The surface covered by the binder was a largely helical patch, bordered by loops, on a DUF3263 domain-containing protein from Williamsia. The binder was a 120-residue nanobody, numbered here sequentially rather than by an antibody scheme. All structures were predicted, and the effect of each mutation was likewise computed rather than measured.

Target sequence: MTVDTEIGRATGEFSDDRLVQFELGWFQRGGGPTEAIRAEFGFGDVEFFTRLRSQLDSGNTDALPPRVAEQMRAVCRKRLWLARAS

Starting nanobody: QVQLVESGGALVQPGGSLRLSCAASGRTSGVLRMRWYRQAPGKEREWVAYIVYRFGVTLYEDSVKGRFTISRDDARNTVYLQMNSLKPEDTAVYYCAALYNIGGRSYNYWGQGTQVTVSS

Modelled complex:
């Protein structure tokens, strides 16, 4: 089977890509609600936004438009600040 | 193996409409998202529209927002790009791209492109 991967990363990329896919629906509204993140992934905001930020920082975001990637990074910063202040 | 075939490109007048199709064959499961890109002569390829299958999310590049609509027909394994109010600057080869999960790995496939020409 001949396939082309834009990223060339192993299967761990699929797990991280689910975070990107989910947040594509939420980043313009301040990020996924805590309840929705927990329902979909089984963990909380800190774990979710930490892993999402790591994915975005690696540049391994499957050709996300730069504007969208930067907006997601901003959401991660704000949500992590809020989660840790609580 | 996945093959993507774009169709529907044509010559149209400014203000006209076209609907592009991107049909996927060879595999009917595992698609994560489908995307439209375009490349005008002498320019870099730019994204146009995204559709994310799991959550039904659509995104559009600012210059096409309100004029273009991406949609899908899961029964036909096909994604559409409805292009309204076409302008000469929309002239480009339009490419479909698909991201699949196959055996836990991510794979990206590209179509061969379909020419859209908007001539004043």
């Amino acid at each position: 089977m001949t396939v082309d991967t834009e990223i060339g990363r192993a299967t761990g990329e699929f797990s991280d890509d689910r975070l990107v896919q989910f947040e594509l629906g939420w980043f313009q509204r301040g990020g996924g609600p805590t309840e929705a993140i927990r329902a979909e992934f089984g963990f909380g905001d800190v774990e979710f936004f930490t892993r999402l930020r790591s994915q975005l920082d690696s540049g391994n975001t499957d050709a996300l438009p730069p504007r969208v990637a930067e907006q997601m990074r901003a959401v991660c910063r704000k949500r992590l600040w809020l989660a840790r202040a609580s | 193996q996945v093959q993507l075939v774009e169709s529907g490109g044509a010559l149209v007048q400014p203000g006209g409409s076209l609907r592009l199709s991107c049909a996927a064959s060879g595999r009917t499961s595992g698609v994560l998202r489908m995307r439209w890109y375009r490349q005008a002569p002498g320019k870099e390829r730019e994204w146009v529209a995204y559709i994310v299958y799991r959550f039904g999310v659509t995104l559009y590049e600012d210059s096409v927002k309100g004029r273009f609509t991406i949609s899908r027909d899961d029964a036909r394994n096909t994604v559409y790009l409805q292009m309204n109010s076409l302008k000469p600057e929309d002239t480009a080869v339009y490419y479909c791209a698909a991201l699949y999960n196959i055996g836990g790995r991510s794979y990206n496939y590209w179509g061969q492109g379909t020419q859209v020409t908007v001539s004043s």

Initially, V52, R54, F55 and V57 of the binder's CDR2 lay against the target's helices, while binder W47, Y50, L59 and N101 reached its loops. Each variant was made from, and compared with, the best design so far, termed the template.

## Variant 1: Y109L

Modelling Y109L in CDR3 suggested poorer binding. The tyrosine had no stable target contact and the variant could not be placed reliably, so the contacts did not explain the decline.

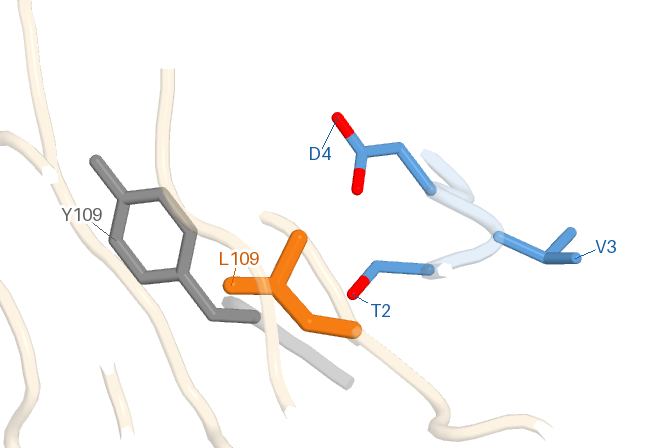
Y109L near target T2, V3 and D4, with the old side chain gray, the new one orange and target residues blue. Here and below, any dashes link polar atoms that lie close in one sampled model; the text goes by what most predictions agree on, which may be fewer bonds.

## Variant 2: F55E

The binder carrying F55E in CDR2 was predicted to underperform the template. The phenylalanine had rested against target Q21, F22 and E40, whereas the variant had no dependable pose. Glutamate probably sacrificed aromatic packing while bringing a negative charge toward E40.

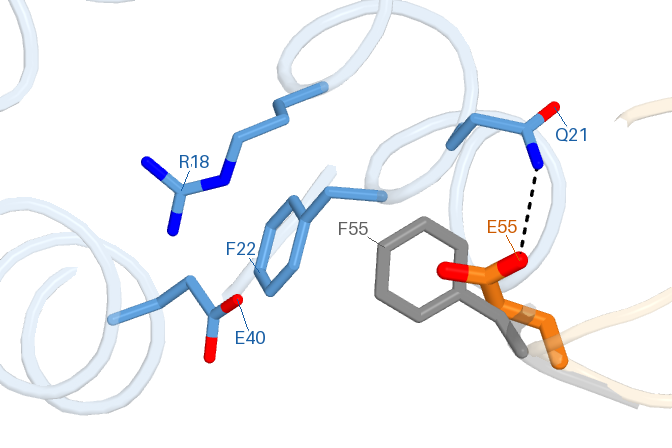
F55E beside target R18, Q21, F22 and E40.

## Variant 3: V52H and L99R

The predicted result of V52H in CDR2 with L99R in CDR3 was poorer binding. Binder V52 had contacted target Q21 and L24, and L99 had grazed target D17. Either larger, more polar replacement might have fitted badly, but the modelled complex was too uncertain to tell.

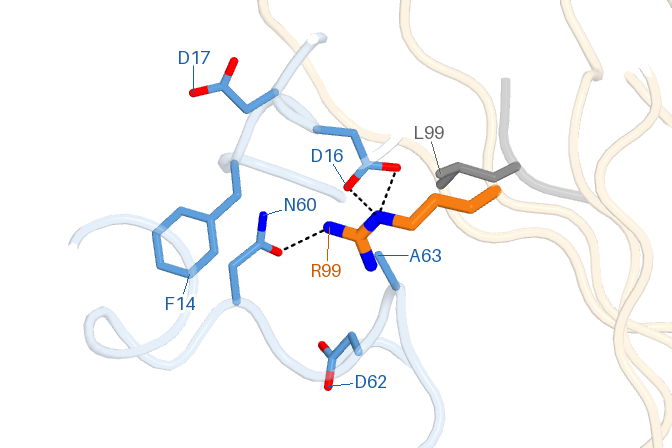
L99R near target D16, D17, D62 and A63.

## Variant 4: Y50L and F55Y

Within CDR2, Y50L and F55Y together increased predicted affinity, and both entered the template. L50 retained the contact with target P65. Y55 preserved the packing against target Q21, F22 and E40 and added a hydrogen bond to E40. The pose shifted, and binder R35 met target A63. The new hydroxyl plausibly helped, although neither mutation was tested alone.

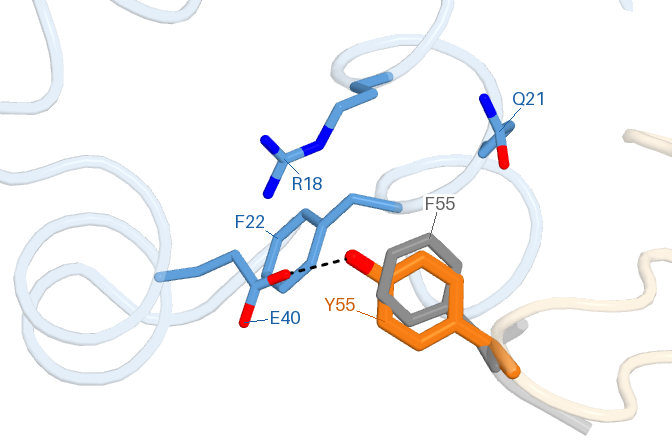
F55Y beside target R18, Q21, F22 and E40.

## Variant 5: R54D and L59M

The CDR2 pair R54D and L59M weakened computed affinity. Position 54 gave up its salt bridge with target E40 and lay against Q21 instead, while position 59 kept target F27 but exchanged L24 for V68. The binder shifted, and its Y55 lost the hydrogen bond to E40. Losing both polar links to E40 may have outweighed new hydrogen bonds to Q21.

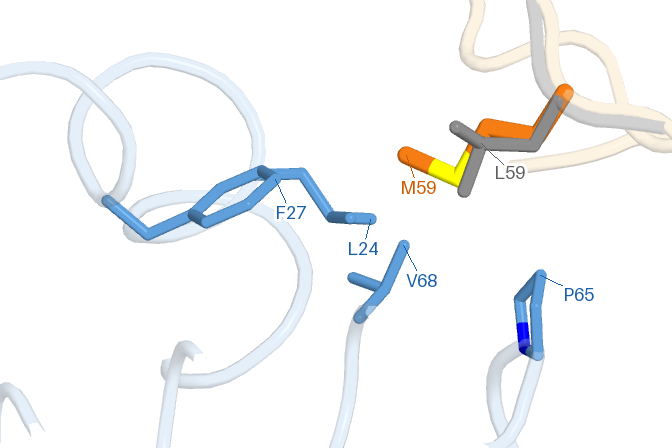
L59M near target L24, F27, P65 and V68, with the old binder superposed on the new pose.

## Variant 6: Y55K and Y109H

With Y55K in CDR2 and Y109H in CDR3, the nanobody was predicted to bind more weakly than the template. Lysine only brushed target F22, losing the tyrosine's packing and hydrogen bond, and binder R33 lost its salt bridge with target D17. A new hydrogen bond from H109 to target D4 was among gains that apparently failed to compensate.

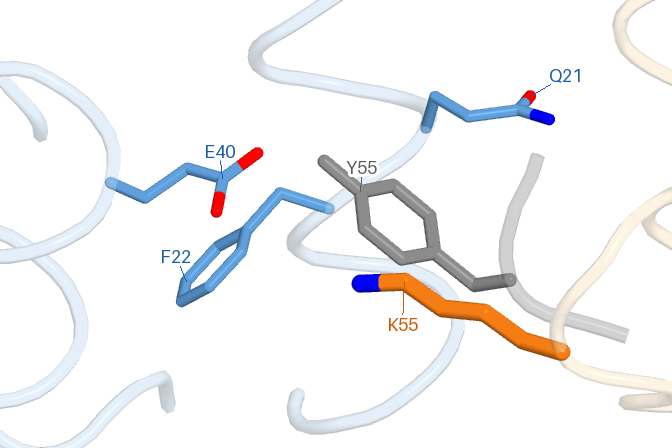
Y55K beside target Q21, F22 and E40.

## Variant 7: R54E

Modelling R54E alone suggested poorer binding. The CDR2 arginine had sat near the like charge of target R18 but formed a salt bridge with E40. Glutamate instead placed a negative charge beside E40, implying that pairing with this acid mattered more than avoiding R18.

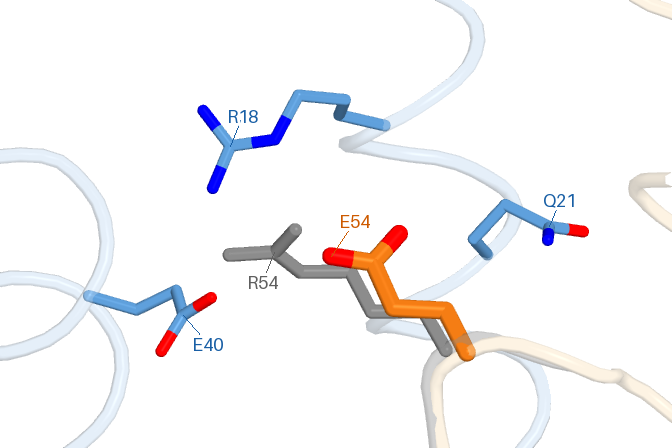
R54E near target R18, Q21 and E40.

## Variant 8: N101E

The binder carrying N101E in CDR3 outperformed the template in predicted binding and replaced it. Asparagine had leaned on target F14. Glutamate lay against target S15 and R18, forming a hydrogen bond to the S15 backbone and a salt bridge with R18. This charge pairing probably drove the gain, although the pose also shifted, and binder R33 traded its salt bridge with target D17 for a hydrogen bond to Q21.

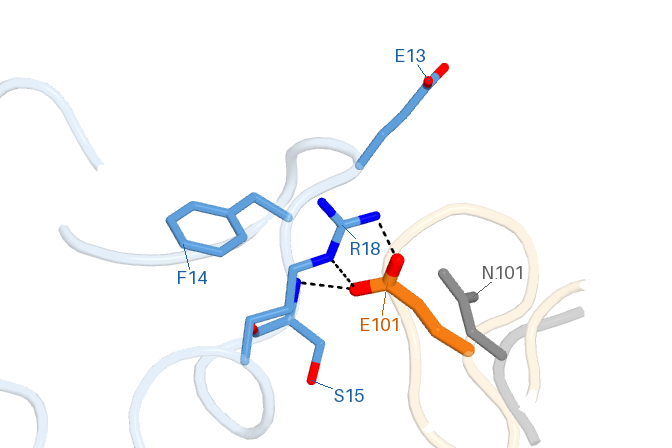
N101E beside target E13, F14, S15 and R18.

## Variant 9: R33N

Within CDR1, R33N increased predicted affinity and was carried forward. Asparagine kept the arginine's packing and hydrogen bond with target Q21, and binder L50 gained contact with target L24. With the salt bridge to D17 already gone, a compact neutral amide may have served this site better than a long charged chain.

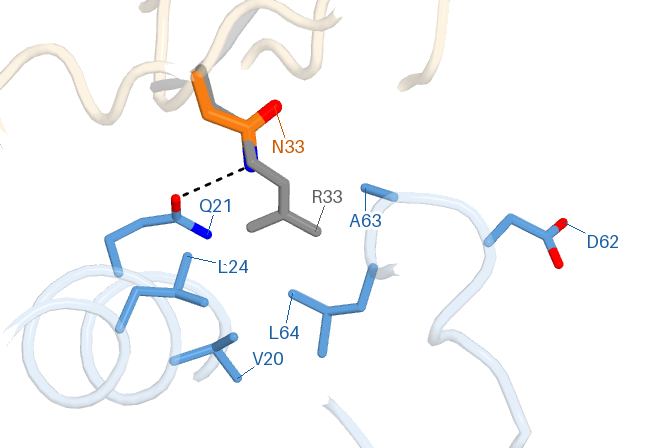
R33N near target V20, Q21, L24 and A63.

## Variant 10: V52I and N108F

Combining V52I in CDR2 with N108F in CDR3 greatly weakened computed affinity. The valine had fitted against target Q21 and L24, while the asparagine had scarcely reached A63. No reliable pose emerged, so crowding by either larger residue remained only a possibility.

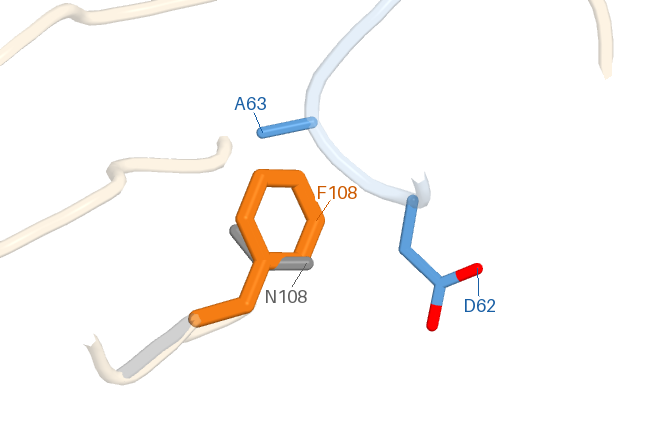
N108F near target D62 and A63, with the variant superposed on the earlier design's pose.

## Variant 11: R54Y

The R54Y variant was predicted to bind more weakly than the template. The CDR2 tyrosine reached target I7 and hydrogen-bonded to the backbone of T5, but the salt bridge with E40 was gone. As with the acidic replacements, that loss was a likely cause.

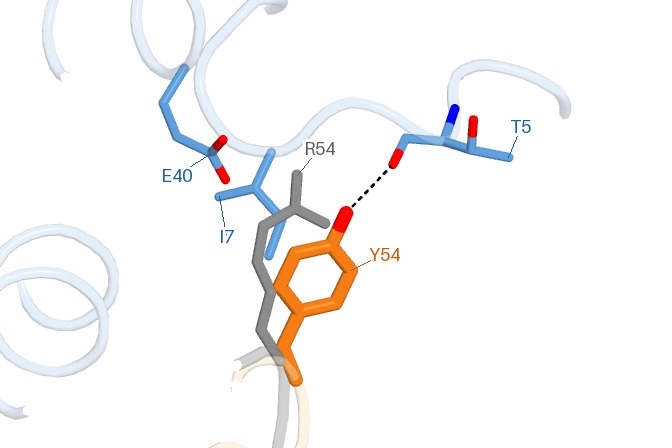
R54Y beside target T5, I7 and E40.

## Variant 12: G104K

Modelling G104K in CDR3 suggested essentially unchanged binding, and the template kept glycine. That residue had skimmed target E13, F14 and S15. Lysine rested against E13 without forming a salt bridge, a contact that apparently added little.

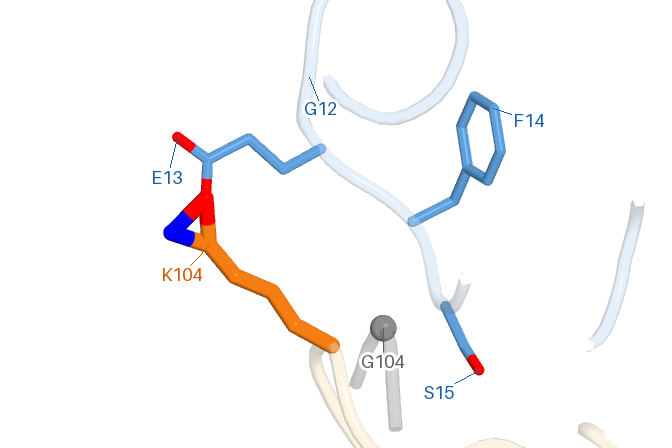
G104K near target G12, E13, F14 and S15.

## Variant 13: R35Y

The binder carrying R35Y in CDR1 was predicted to underperform the template. Both side chains contacted target A63, and binder Y37 gained a hydrogen bond to its backbone. However, binder E101 lost its packing against target S15 and R18, suggesting that the ring was accommodated at a cost elsewhere.

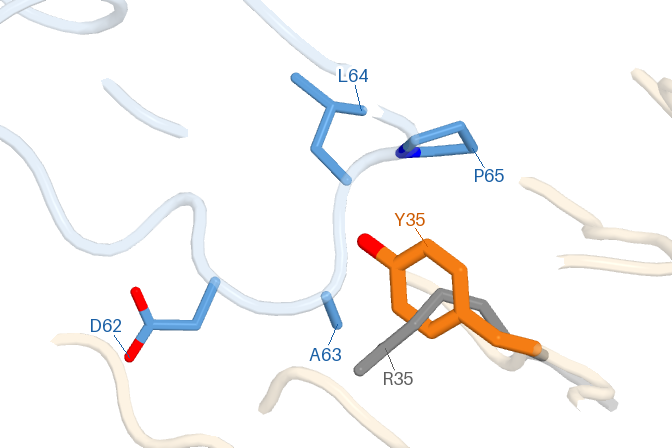
R35Y beside target D62, A63, L64 and P65.

## Variant 14: R35L and L99T

The predicted result of R35L in CDR1 with L99T in CDR3 was far poorer binding. L35 still met target A63, but the smaller T99 lost target D17 and only grazed A63. Binder L50 and E101 also lost their packing against target L24 and R18, respectively. The interface seemed to loosen broadly, with each mutation's share unresolved.

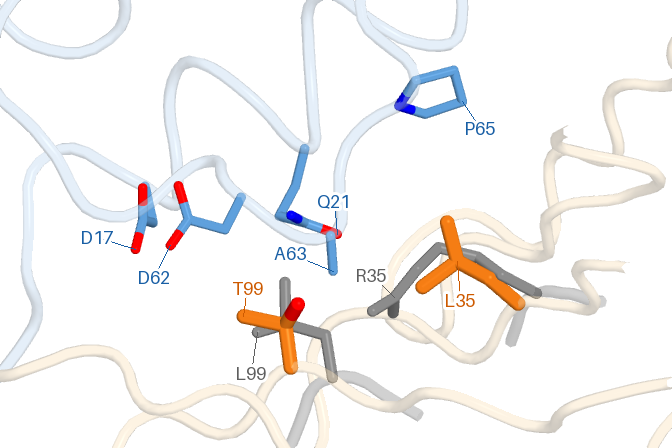
R35L and L99T near target D17, Q21, D62, A63 and P65.

## Variant 15: V52W and S106K

Within the binder, V52W in CDR2 and S106K in CDR3 sharply decreased predicted affinity. The serine had hydrogen-bonded to target S15 and D17, and the valine had sat against Q21 and L24. The variant could not be positioned with confidence, perhaps because one or both sites lacked room for a much larger residue.

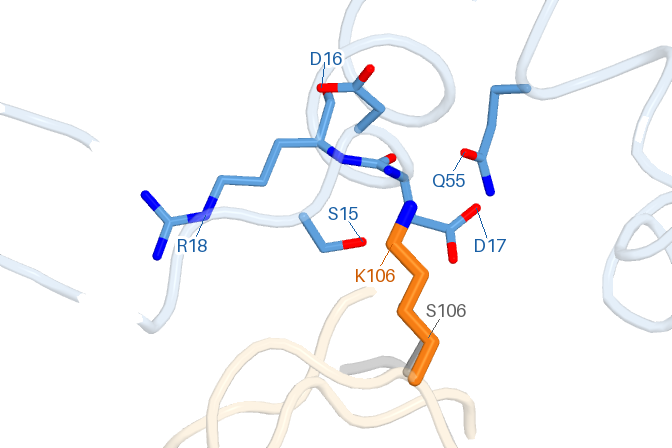
S106K near target S15, D16, D17 and R18, with the variant superposed on the earlier design's pose.

## Variant 16: Y55R and S106G

Y55R in CDR2 together with S106G in CDR3 greatly weakened computed affinity. R55 retained target F22 and formed a salt bridge with E40, but no longer packed against Q21. Glycine removed the serine's hydrogen bonds to target S15 and D17. The added charge pair apparently could not offset the combined losses.

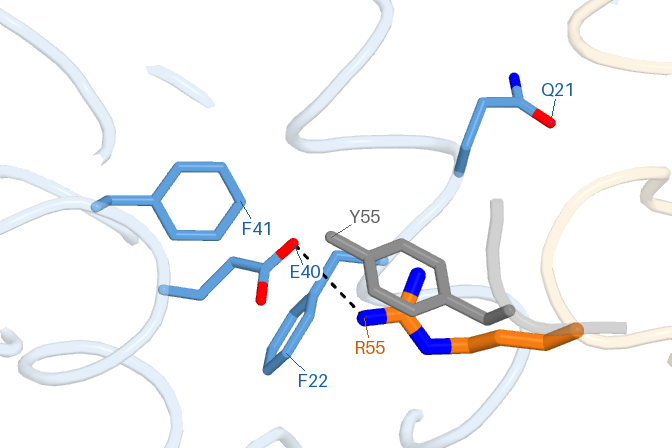
Y55R beside target Q21, F22, E40 and F41.

## Variant 17: V52E and V57H

With V52E and V57H in CDR2, the nanobody was predicted to bind more weakly than the template. E52 maintained contact with target Q21 and L24. H57 kept target G25, added a hydrogen bond to its backbone and reached L24. The penalty may have come from placing a carboxylate against hydrophobic L24, or from binder R54 again approaching the positive target R18.

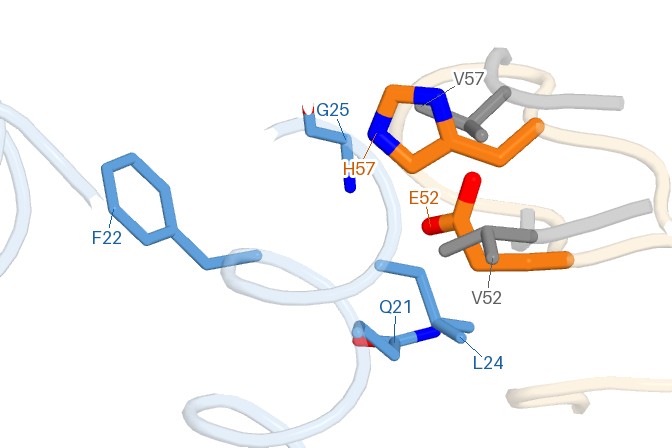
V57H and V52E near target Q21, F22, L24 and G25.

## The final design and the target's preferences

The best design carried R33N, Y50L, F55Y and N101E. It ranked far above the start in predicted binding, and its interface was modelled with confidence.

Final nanobody: QVQLVESGGALVQPGGSLRLSCAASGRTSGVLNMRWYRQAPGKEREWVALIVYRYGVTLYEDSVKGRFTISRDDARNTVYLQMNSLKPEDTAVYYCAALYEIGGRSYNYWGQGTQVTVSS

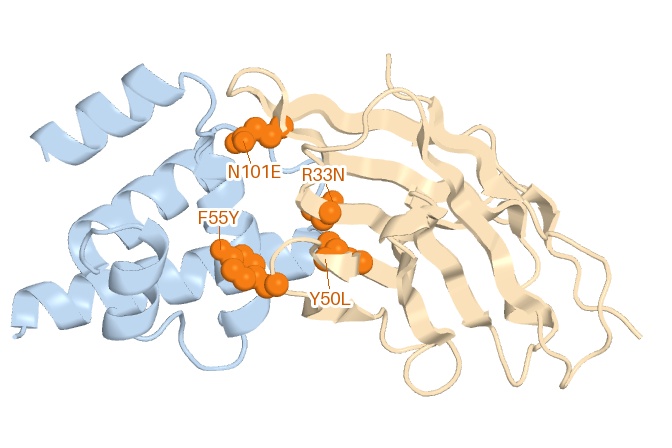
The final complex, with the target pale blue, the binder pale orange and side chains that differ from the start as orange spheres.

The predictions favored a binder that surrounded target Q21 with L32, V52, an aromatic residue at 55 and a compact hydrogen-bonding residue at 33. Around this center they favored complementary charges, with arginine at 54 for target E40, which also accepted a hydrogen bond from Y55, and glutamate at 101 for target R18. Hydrophobic W47, L50, V57 and L59 covered target P65, L24, G25 and F27, respectively. Binder R35 and L99 met target A63, and the small, polar S106 bonded to target S15 and D17.

Single mutations argued against replacing R54, placing an acid at 55, or introducing tyrosine at 35 or leucine at 109. Larger or charged residues at 52, basic residues at 55 and replacements of L99 or S106 also appeared best avoided, although those predictions rested only on paired mutations.